Scientist: A tryptophan sits in a loop of our target, cystatin B2 from calyptrate flies, and we have a 66-residue minibinder to work with.

The target sequence is MTEEIQQRRPIRPGGRTPITDLTDVEVTLNKSLLKLAAGEGPTFKIANIHSATKQIVCGSRTEINADLTNGVGETKEYRVIIWSQPWLPDGIQVTFQCEGEPEIVRKHSP

The starting binder is SALEAYNAQFDVRSPYFRDQALLVLRQFEDAIRRMKPGELRSRPERFYRAHRRWVYRQLARIAAAQ

Computed backbone of the complex, before any changes:
Amino acid sequence: MTEEIQQRRPIRPGGRTPITDLTDVEVTLNKSLLKLAAGEGPTFKIANIHSATKQIVCGSRTEINADLTNGVGETKEYRVIIWSQPWLPDGIQVTFQCEGEPEIVRKHSP
Amino acid sequence: SALEAYNAQFDVRSPYFRDQALLVLRQFEDAIRRMKPGELRSRPERFYRAHRRWVYRQLARIAAAQ
């Protein structure tokens, strides 16, 4: 129990805020990974979630730093950006960024 | 509901709540205004109006508590 007042400071409008409960982040990311694996891919499993931030925009935007394991068993660090607009039919956009690899952008239903 | 989950992301007790919420409403309005001809507007407009109603209700509650 070592939360500091600085870590609880309000974030300016439009700013990104850290997510402290990573259990909800894991559930959200797993939902997207399963939907993408059932479709066009990619196929990933979560090895670890290091951190995540949330930004409230038209919809919501969650940025996740995580280790993901691909279909051949390789684990790499990814930045995953989930932009959710739940009023749209394909309103969840997922972006995967890994150093040295092309960015992957996919969409799926909420 | 998706609206309830979205509203819950806002910290209504933050001293920045009013500015944050109004900025987001403006972003919604701009996004709807920039929609292309032929795109269905009823879903985003309905969601926007429901969210806007929630925002103004929170601001009214805050004002009444002062």

Colleague: That tryptophan is the target's W87. Every structure and outcome here is computed, and none is measured. The starting binder has no reliably predicted placement on the target.

Scientist: What do the binder substitutions Y16→E, A31→R and Y56→R do to binding?

Colleague: They enhance predicted binding and give us our working design. A pose emerges with R31, in helix 2, against the target's C58 and hydrogen-bonded to its Q85. E16 in helix 2 and R56 in helix 3 make no lasting contact, though the three effects can't be separated.

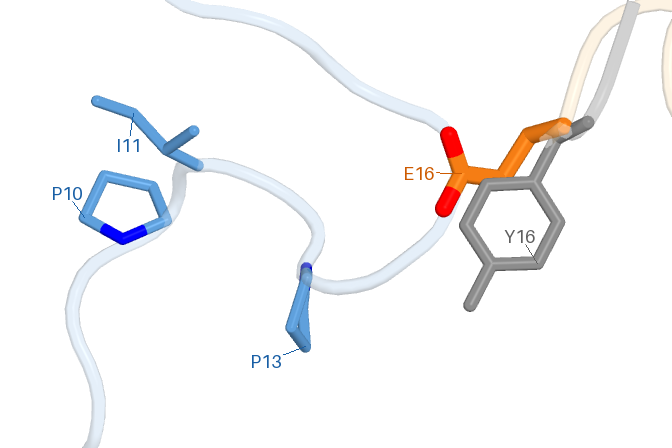
Y16→E near target P10, I11 and P13, with the old side chain gray, the new one orange and target residues blue. Each close-up shows one of several predicted models, with close polar atoms joined by dashes; some don't hold up in repeat predictions, and the text doesn't count them.

Scientist: Do Q9→K and R31→F reduce binding?

Colleague: Yes, predicted binding falls and the pose becomes uncertain. Q9, in helix 1, touches target I56 and hydrogen-bonds to target K54. A lysine might repel K54, and phenylalanine can't replace R31's hydrogen bond.

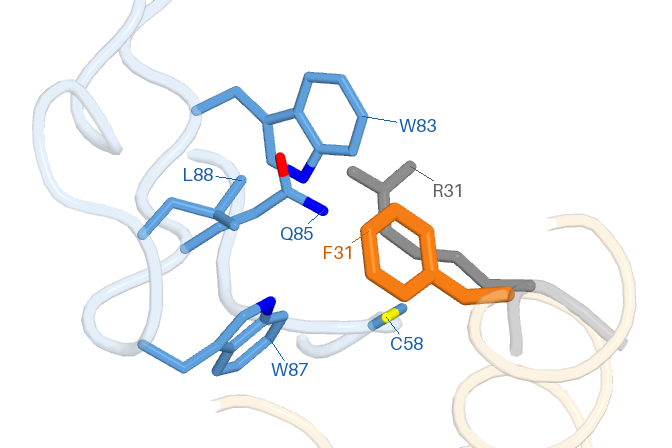
R31→F beside target C58, W83, Q85, W87 and L88.

Scientist: How would you characterise F28→Y with P44→I?

Colleague: Essentially unchanged predicted binding, so neither is kept. In helix 2, Y28 retains the phenylalanine's contacts with target C58 and W87 and adds a hydrogen bond to the G59 backbone. In helix 3, I44 meets W87 as the proline does, while binder A2 loses target P86. The extra bond brings no evident net gain.

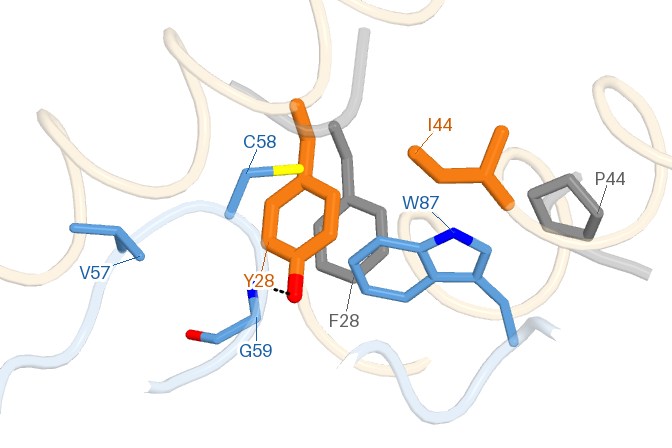
F28→Y and P44→I with target V57, C58, G59 and W87.

Scientist: Is F28→R with F47→L better or worse than the working design?

Colleague: Much worse in the prediction, with no dependable pose. F28 and helix 3's F47 both rest against target W87, and trading these rings for a charge and a smaller side chain probably undoes that hydrophobic packing.

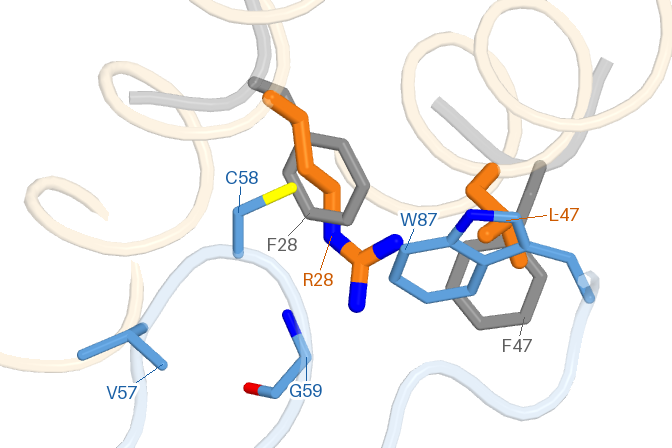
F28→R and F47→L overlaid on the earlier pose, near target C58 and W87.

Scientist: How do Q20→R and R43→M look?

Colleague: Poor; modelled binding deteriorates and the placement is unclear. Q20 in helix 2 only grazes target I56, and R43 in helix 3 lies against W87. Those contacts don't readily explain the decline.

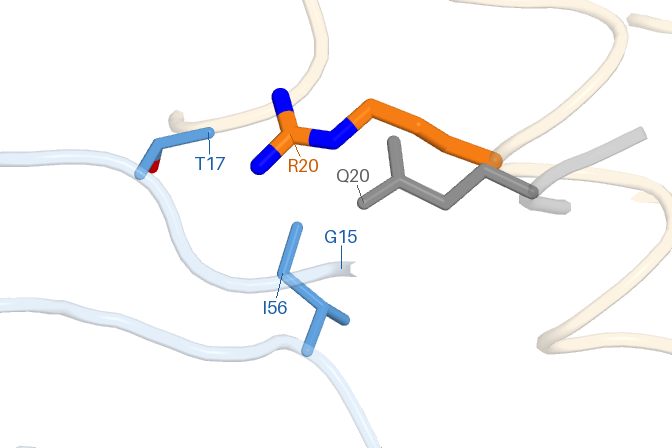
Q20→R overlaid on the earlier pose, near target G15, T17 and I56.

Scientist: Are Q9→K, F10→L and R31→I an improvement?

Colleague: No, a large predicted step backward, without a settled pose. Both hydrogen-bonding residues change again, and F10, in a binder loop, gives up the ring that covers target I56. Any of these could contribute.

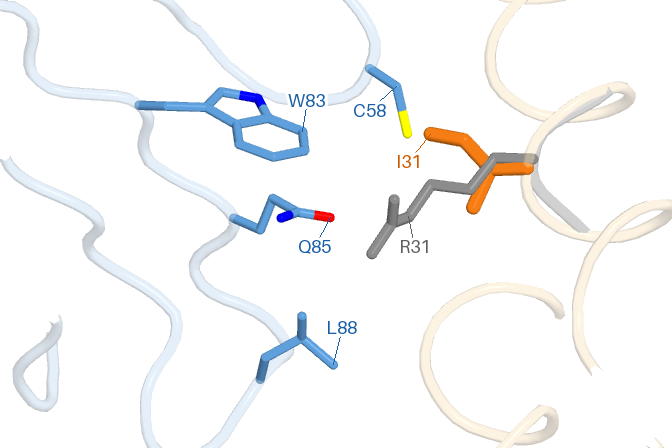
R31→I overlaid on the earlier pose, near target C58, W83, Q85 and L88.

Scientist: What is the effect of F10→L, F28→Y and F47→Y?

Colleague: They severely impair computed binding, leaving no trustworthy pose. All three phenylalanines touch the target, at I56, C58 or W87. Y28 is tolerated alongside I44, so I suspect the other two or the combination.

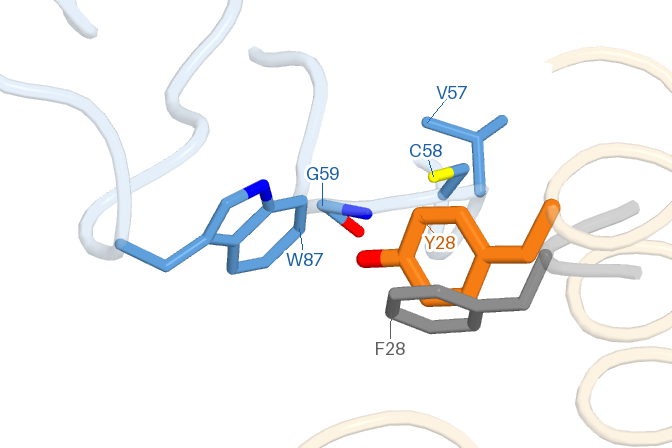
F28→Y overlaid on the earlier pose, near target V57, C58, G59 and W87.

Scientist: Do R31→L and F47→L weaken binding?

Colleague: Yes, sharply, by prediction, and the binder has no clear placement. Leucine can't hydrogen-bond to target Q85 as R31 does, and it offers W87 less flat surface than F47.

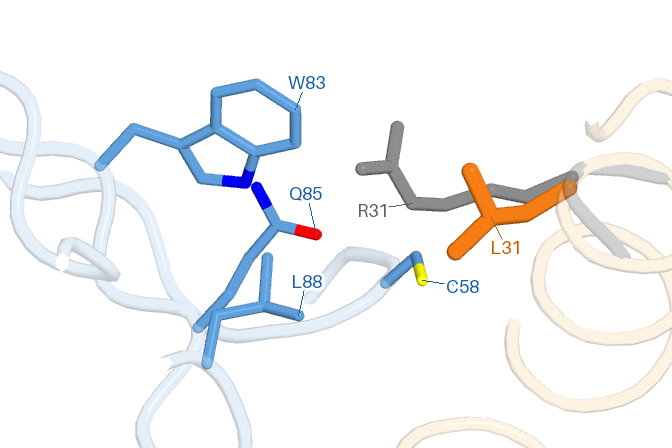
R31→L overlaid on the earlier pose, near target C58, W83, Q85 and L88.

Scientist: What is the outcome of A2→G, Q9→E and R31→L?

Colleague: Impaired predicted binding, with the pose in doubt. A2, in helix 1, loses the methyl group it offers target P86. Glutamate could in principle pair with target K54, but any benefit fails to offset the rest, including the loss of R31. We still carry only the first round's substitutions.

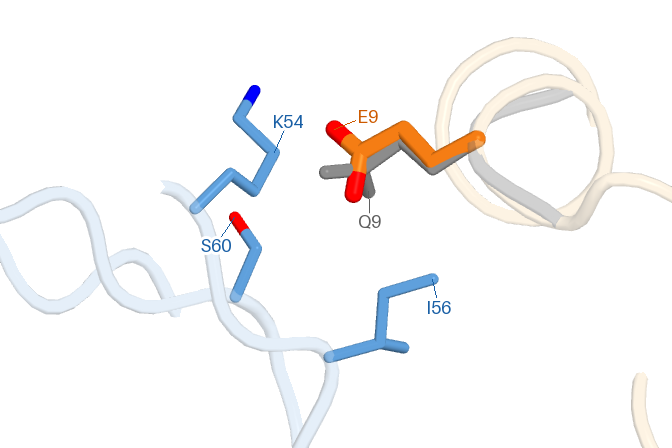
Q9→E overlaid on the earlier pose, near target K54, I56 and S60.

Scientist: Would K36→P with P44→Q bind better or worse?

Colleague: Far better, the prediction says, and both join the working design. Where P44 simply touches target W87, Q44 hydrogen-bonds to it. Binder Y6 gains contact with W87, Q9 bonds to target S60 and L40 reaches target P89, while A2 leaves P86 and R43 leaves W87. Loop position 36 has no persistent contact either way, but proline might stiffen the turn, so the credit stays with the pair.

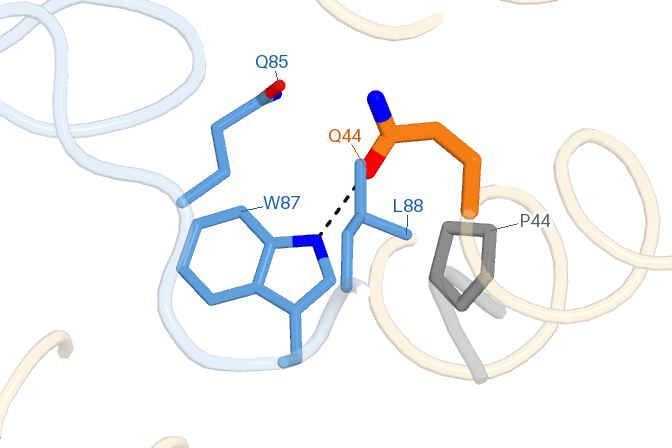
P44→Q beside target Q85, W87 and L88.

Scientist: How about F28→V with F47→I?

Colleague: Very poor; predicted binding drops steeply. I47 still meets target W87, but V28 keeps only C58. Despite new contacts from A2 and Q44, binder Q9, Q20 and V24 lose their links to target S60, G14 and V57 respectively. The smaller side chains seem to seat the binder differently.

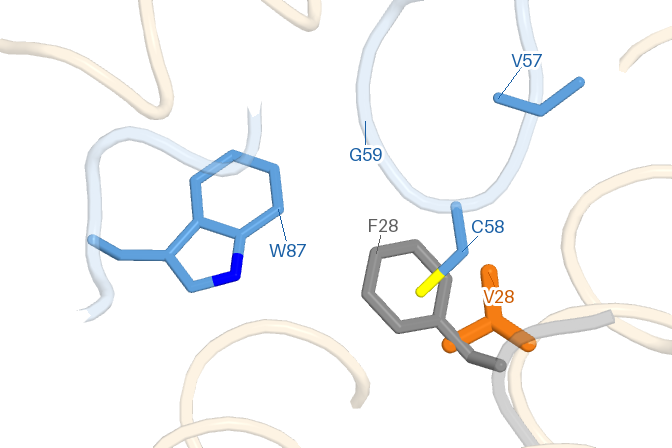
F28→V with target V57, C58, G59 and W87.

Scientist: Do L23→D and R43→Q improve on the working design?

Colleague: Yes, a predicted improvement, and we keep both. In helix 2, D23 touches target P13 as the leucine does. R43 lies against P89, whereas Q43 only brushes W87, L88 and P89. Binder Q27 gains target V57, and Q44 adds a hydrogen bond to Q85, so the benefit may come through neighbouring residues.

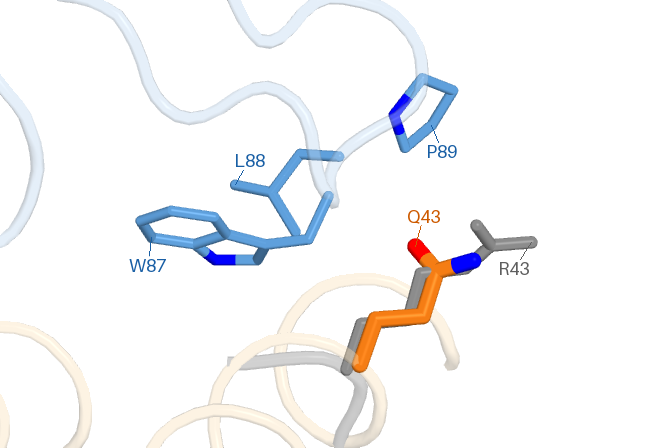
R43→Q beside target W87, L88 and P89.

Scientist: What do Q27→D and F47→Y do?

Colleague: They greatly impair modelled binding. In helix 2, the shorter D27 keeps the hydrogen bond to the target's C58 backbone but loses the glutamine's packing against V57 and C58. Y47 still touches W87, while the Q9 bond to target S60 and the Q20 contact with P13 disappear. Keeping that backbone bond is apparently not enough.

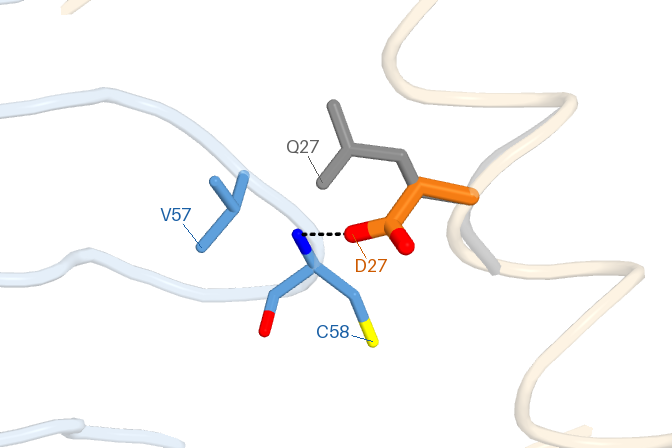
Q27→D near target V57 and C58, with the old binder overlaid on the new pose.

Scientist: Do F10→V and E16→D cost any binding?

Colleague: Yes, predicted binding decreases. V10 scarcely reaches target I56, and position 16 still has no stable contact. Binder Q9 and R31 gain contacts, but Q20 loses target P13, Q27 its packing with C58, and Q44 its bond to Q85. Poorer cover of I56 is a plausible cause.

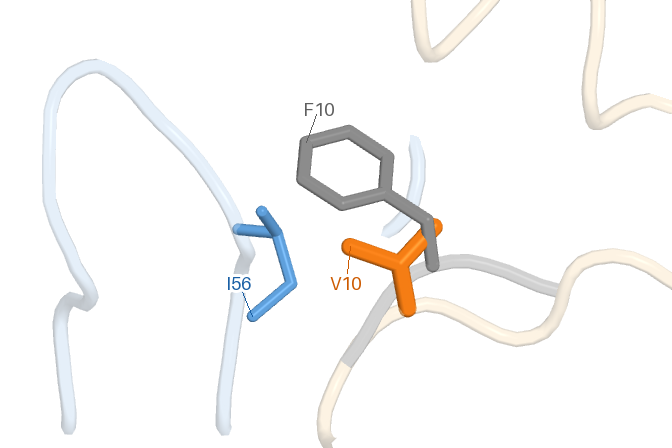
F10→V beside target I56.

Scientist: Can you characterise Y6→R with F10→L?

Colleague: Heavily impaired computed binding, with no credible pose. Y6, in helix 1, nestles against target I56, G59 and W87 and hydrogen-bonds to the V57 and G59 backbones. A flexible, charged arginine is unlikely to reproduce that fit, and F10's ring leaves I56 too.

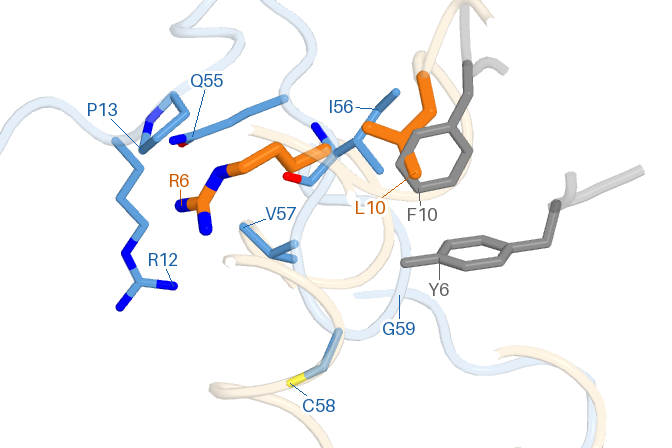
Y6→R and F10→L overlaid on the earlier pose, near target I56, V57, C58 and G59.

Scientist: Are D30→E, Q43→R and Q44→L better or worse?

Colleague: Worse; predicted binding drops. Position 30, in helix 2, has no regular contact in either form, and R43 makes fuller contact with target W87 and P89. L44 touches W87 but forfeits the hydrogen bonds to Q85 and W87. Binder R31 and F47 gain contacts while Y6, Q9 and Q27 lose some, suggesting a less favorable seating.

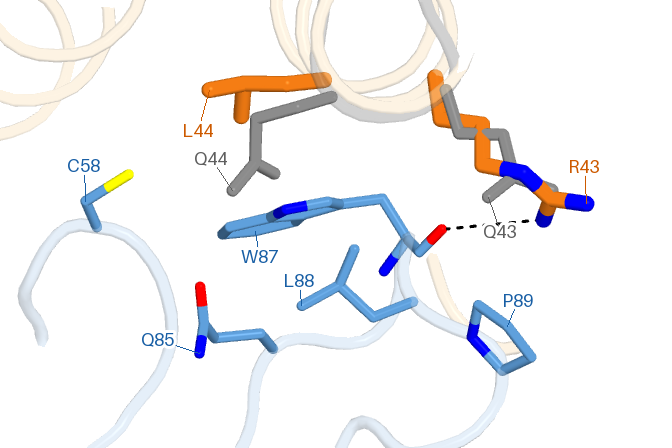
Q44→L and Q43→R with target Q85, W87, L88 and P89.

Scientist: How does D23→L look with Q44→L?

Colleague: Very poor for expected binding. L23 still touches target P13, but L44 again lacks the glutamine's hydrogen bonds. Binder R31 trades target W83 for Q85 and F47 gains P86, while Y6 loses W87 and Q27 its packing with C58. Both L44 variants decline, which points toward glutamine here without isolating it.

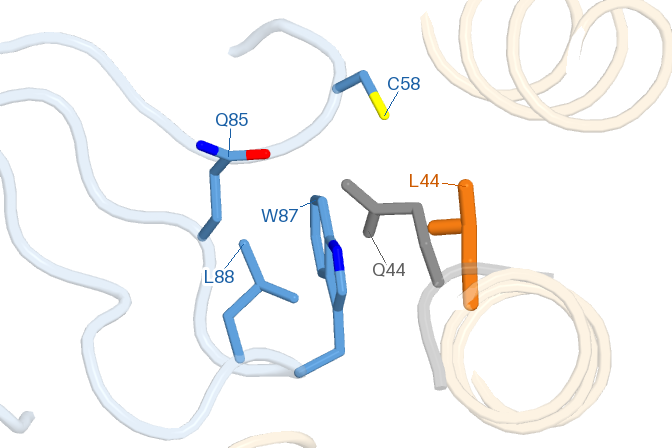
Q44→L beside target C58, Q85, W87 and L88.

Scientist: Is Y6→R with F10→Y an improvement?

Colleague: No, a major predicted setback, and the placement is unresolved. Position 10, next to target I56, stays aromatic this time, so the loss of Y6's packing and backbone bonds is the likelier cause, though Y10 could contribute.

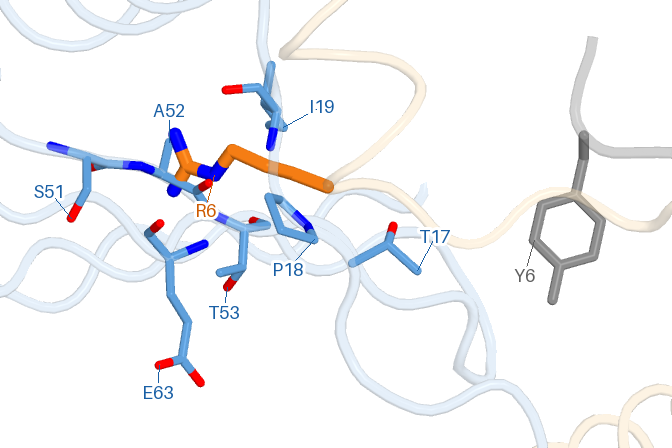
Y6→R overlaid on the earlier pose, near target T17, P18, I19 and T53.

Scientist: What do F28→Y and F47→N do to binding?

Colleague: They strongly impair it in the prediction, and no reliable pose remains. Both original rings meet target W87. Since Y28 is tolerated in an earlier design, the small, polar N47 is the stronger suspect.

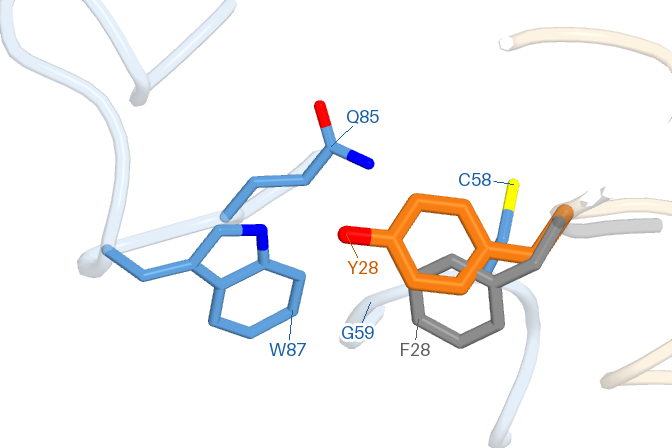
F28→Y overlaid on the earlier pose, near target C58, G59, Q85 and W87.

Scientist: Which design comes out best overall?

Colleague: The one carrying Y16→E, L23→D, A31→R, K36→P, R43→Q, P44→Q and Y56→R. It is predicted to bind far better than the start, with a confidently modelled interface.

Its sequence is SALEAYNAQFDVRSPEFRDQALDVLRQFEDRIRRMPPGELRSQQERFYRAHRRWVRRQLARIAAAQ

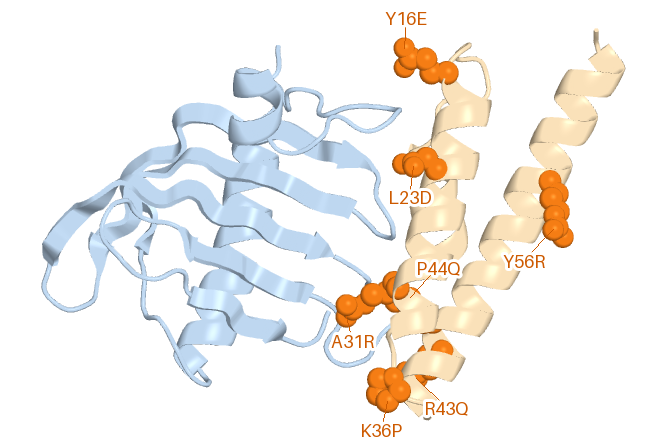
The final complex, with the target pale blue, the binder pale orange and side chains that differ from the start as orange spheres.

Scientist: So what does this target want from a binder?

Colleague: The predictions favor aromatic rings around its W87 and I56. Binder Y6 spans both and bonds to the target backbone, F10 covers I56, and F28 and F47 meet W87, with F28 also against C58.

They also favor well-placed glutamines: Q44 bonding to target Q85 and W87, Q27 reaching V57 and the C58 backbone, and Q9 bonding to S60. At the edges, binder R31 lies against target W83, L40 against L88 and P89, and V24 against I56 and V57, while D19, Q20 and D23 meet P13.

The predictions argue against shrinking the rings, putting arginine at 6 or 28, replacing F47 even with tyrosine, shortening Q27, putting leucine at 44, or making 31 hydrophobic. Every round combines substitutions, so each preference for a single position remains an inference.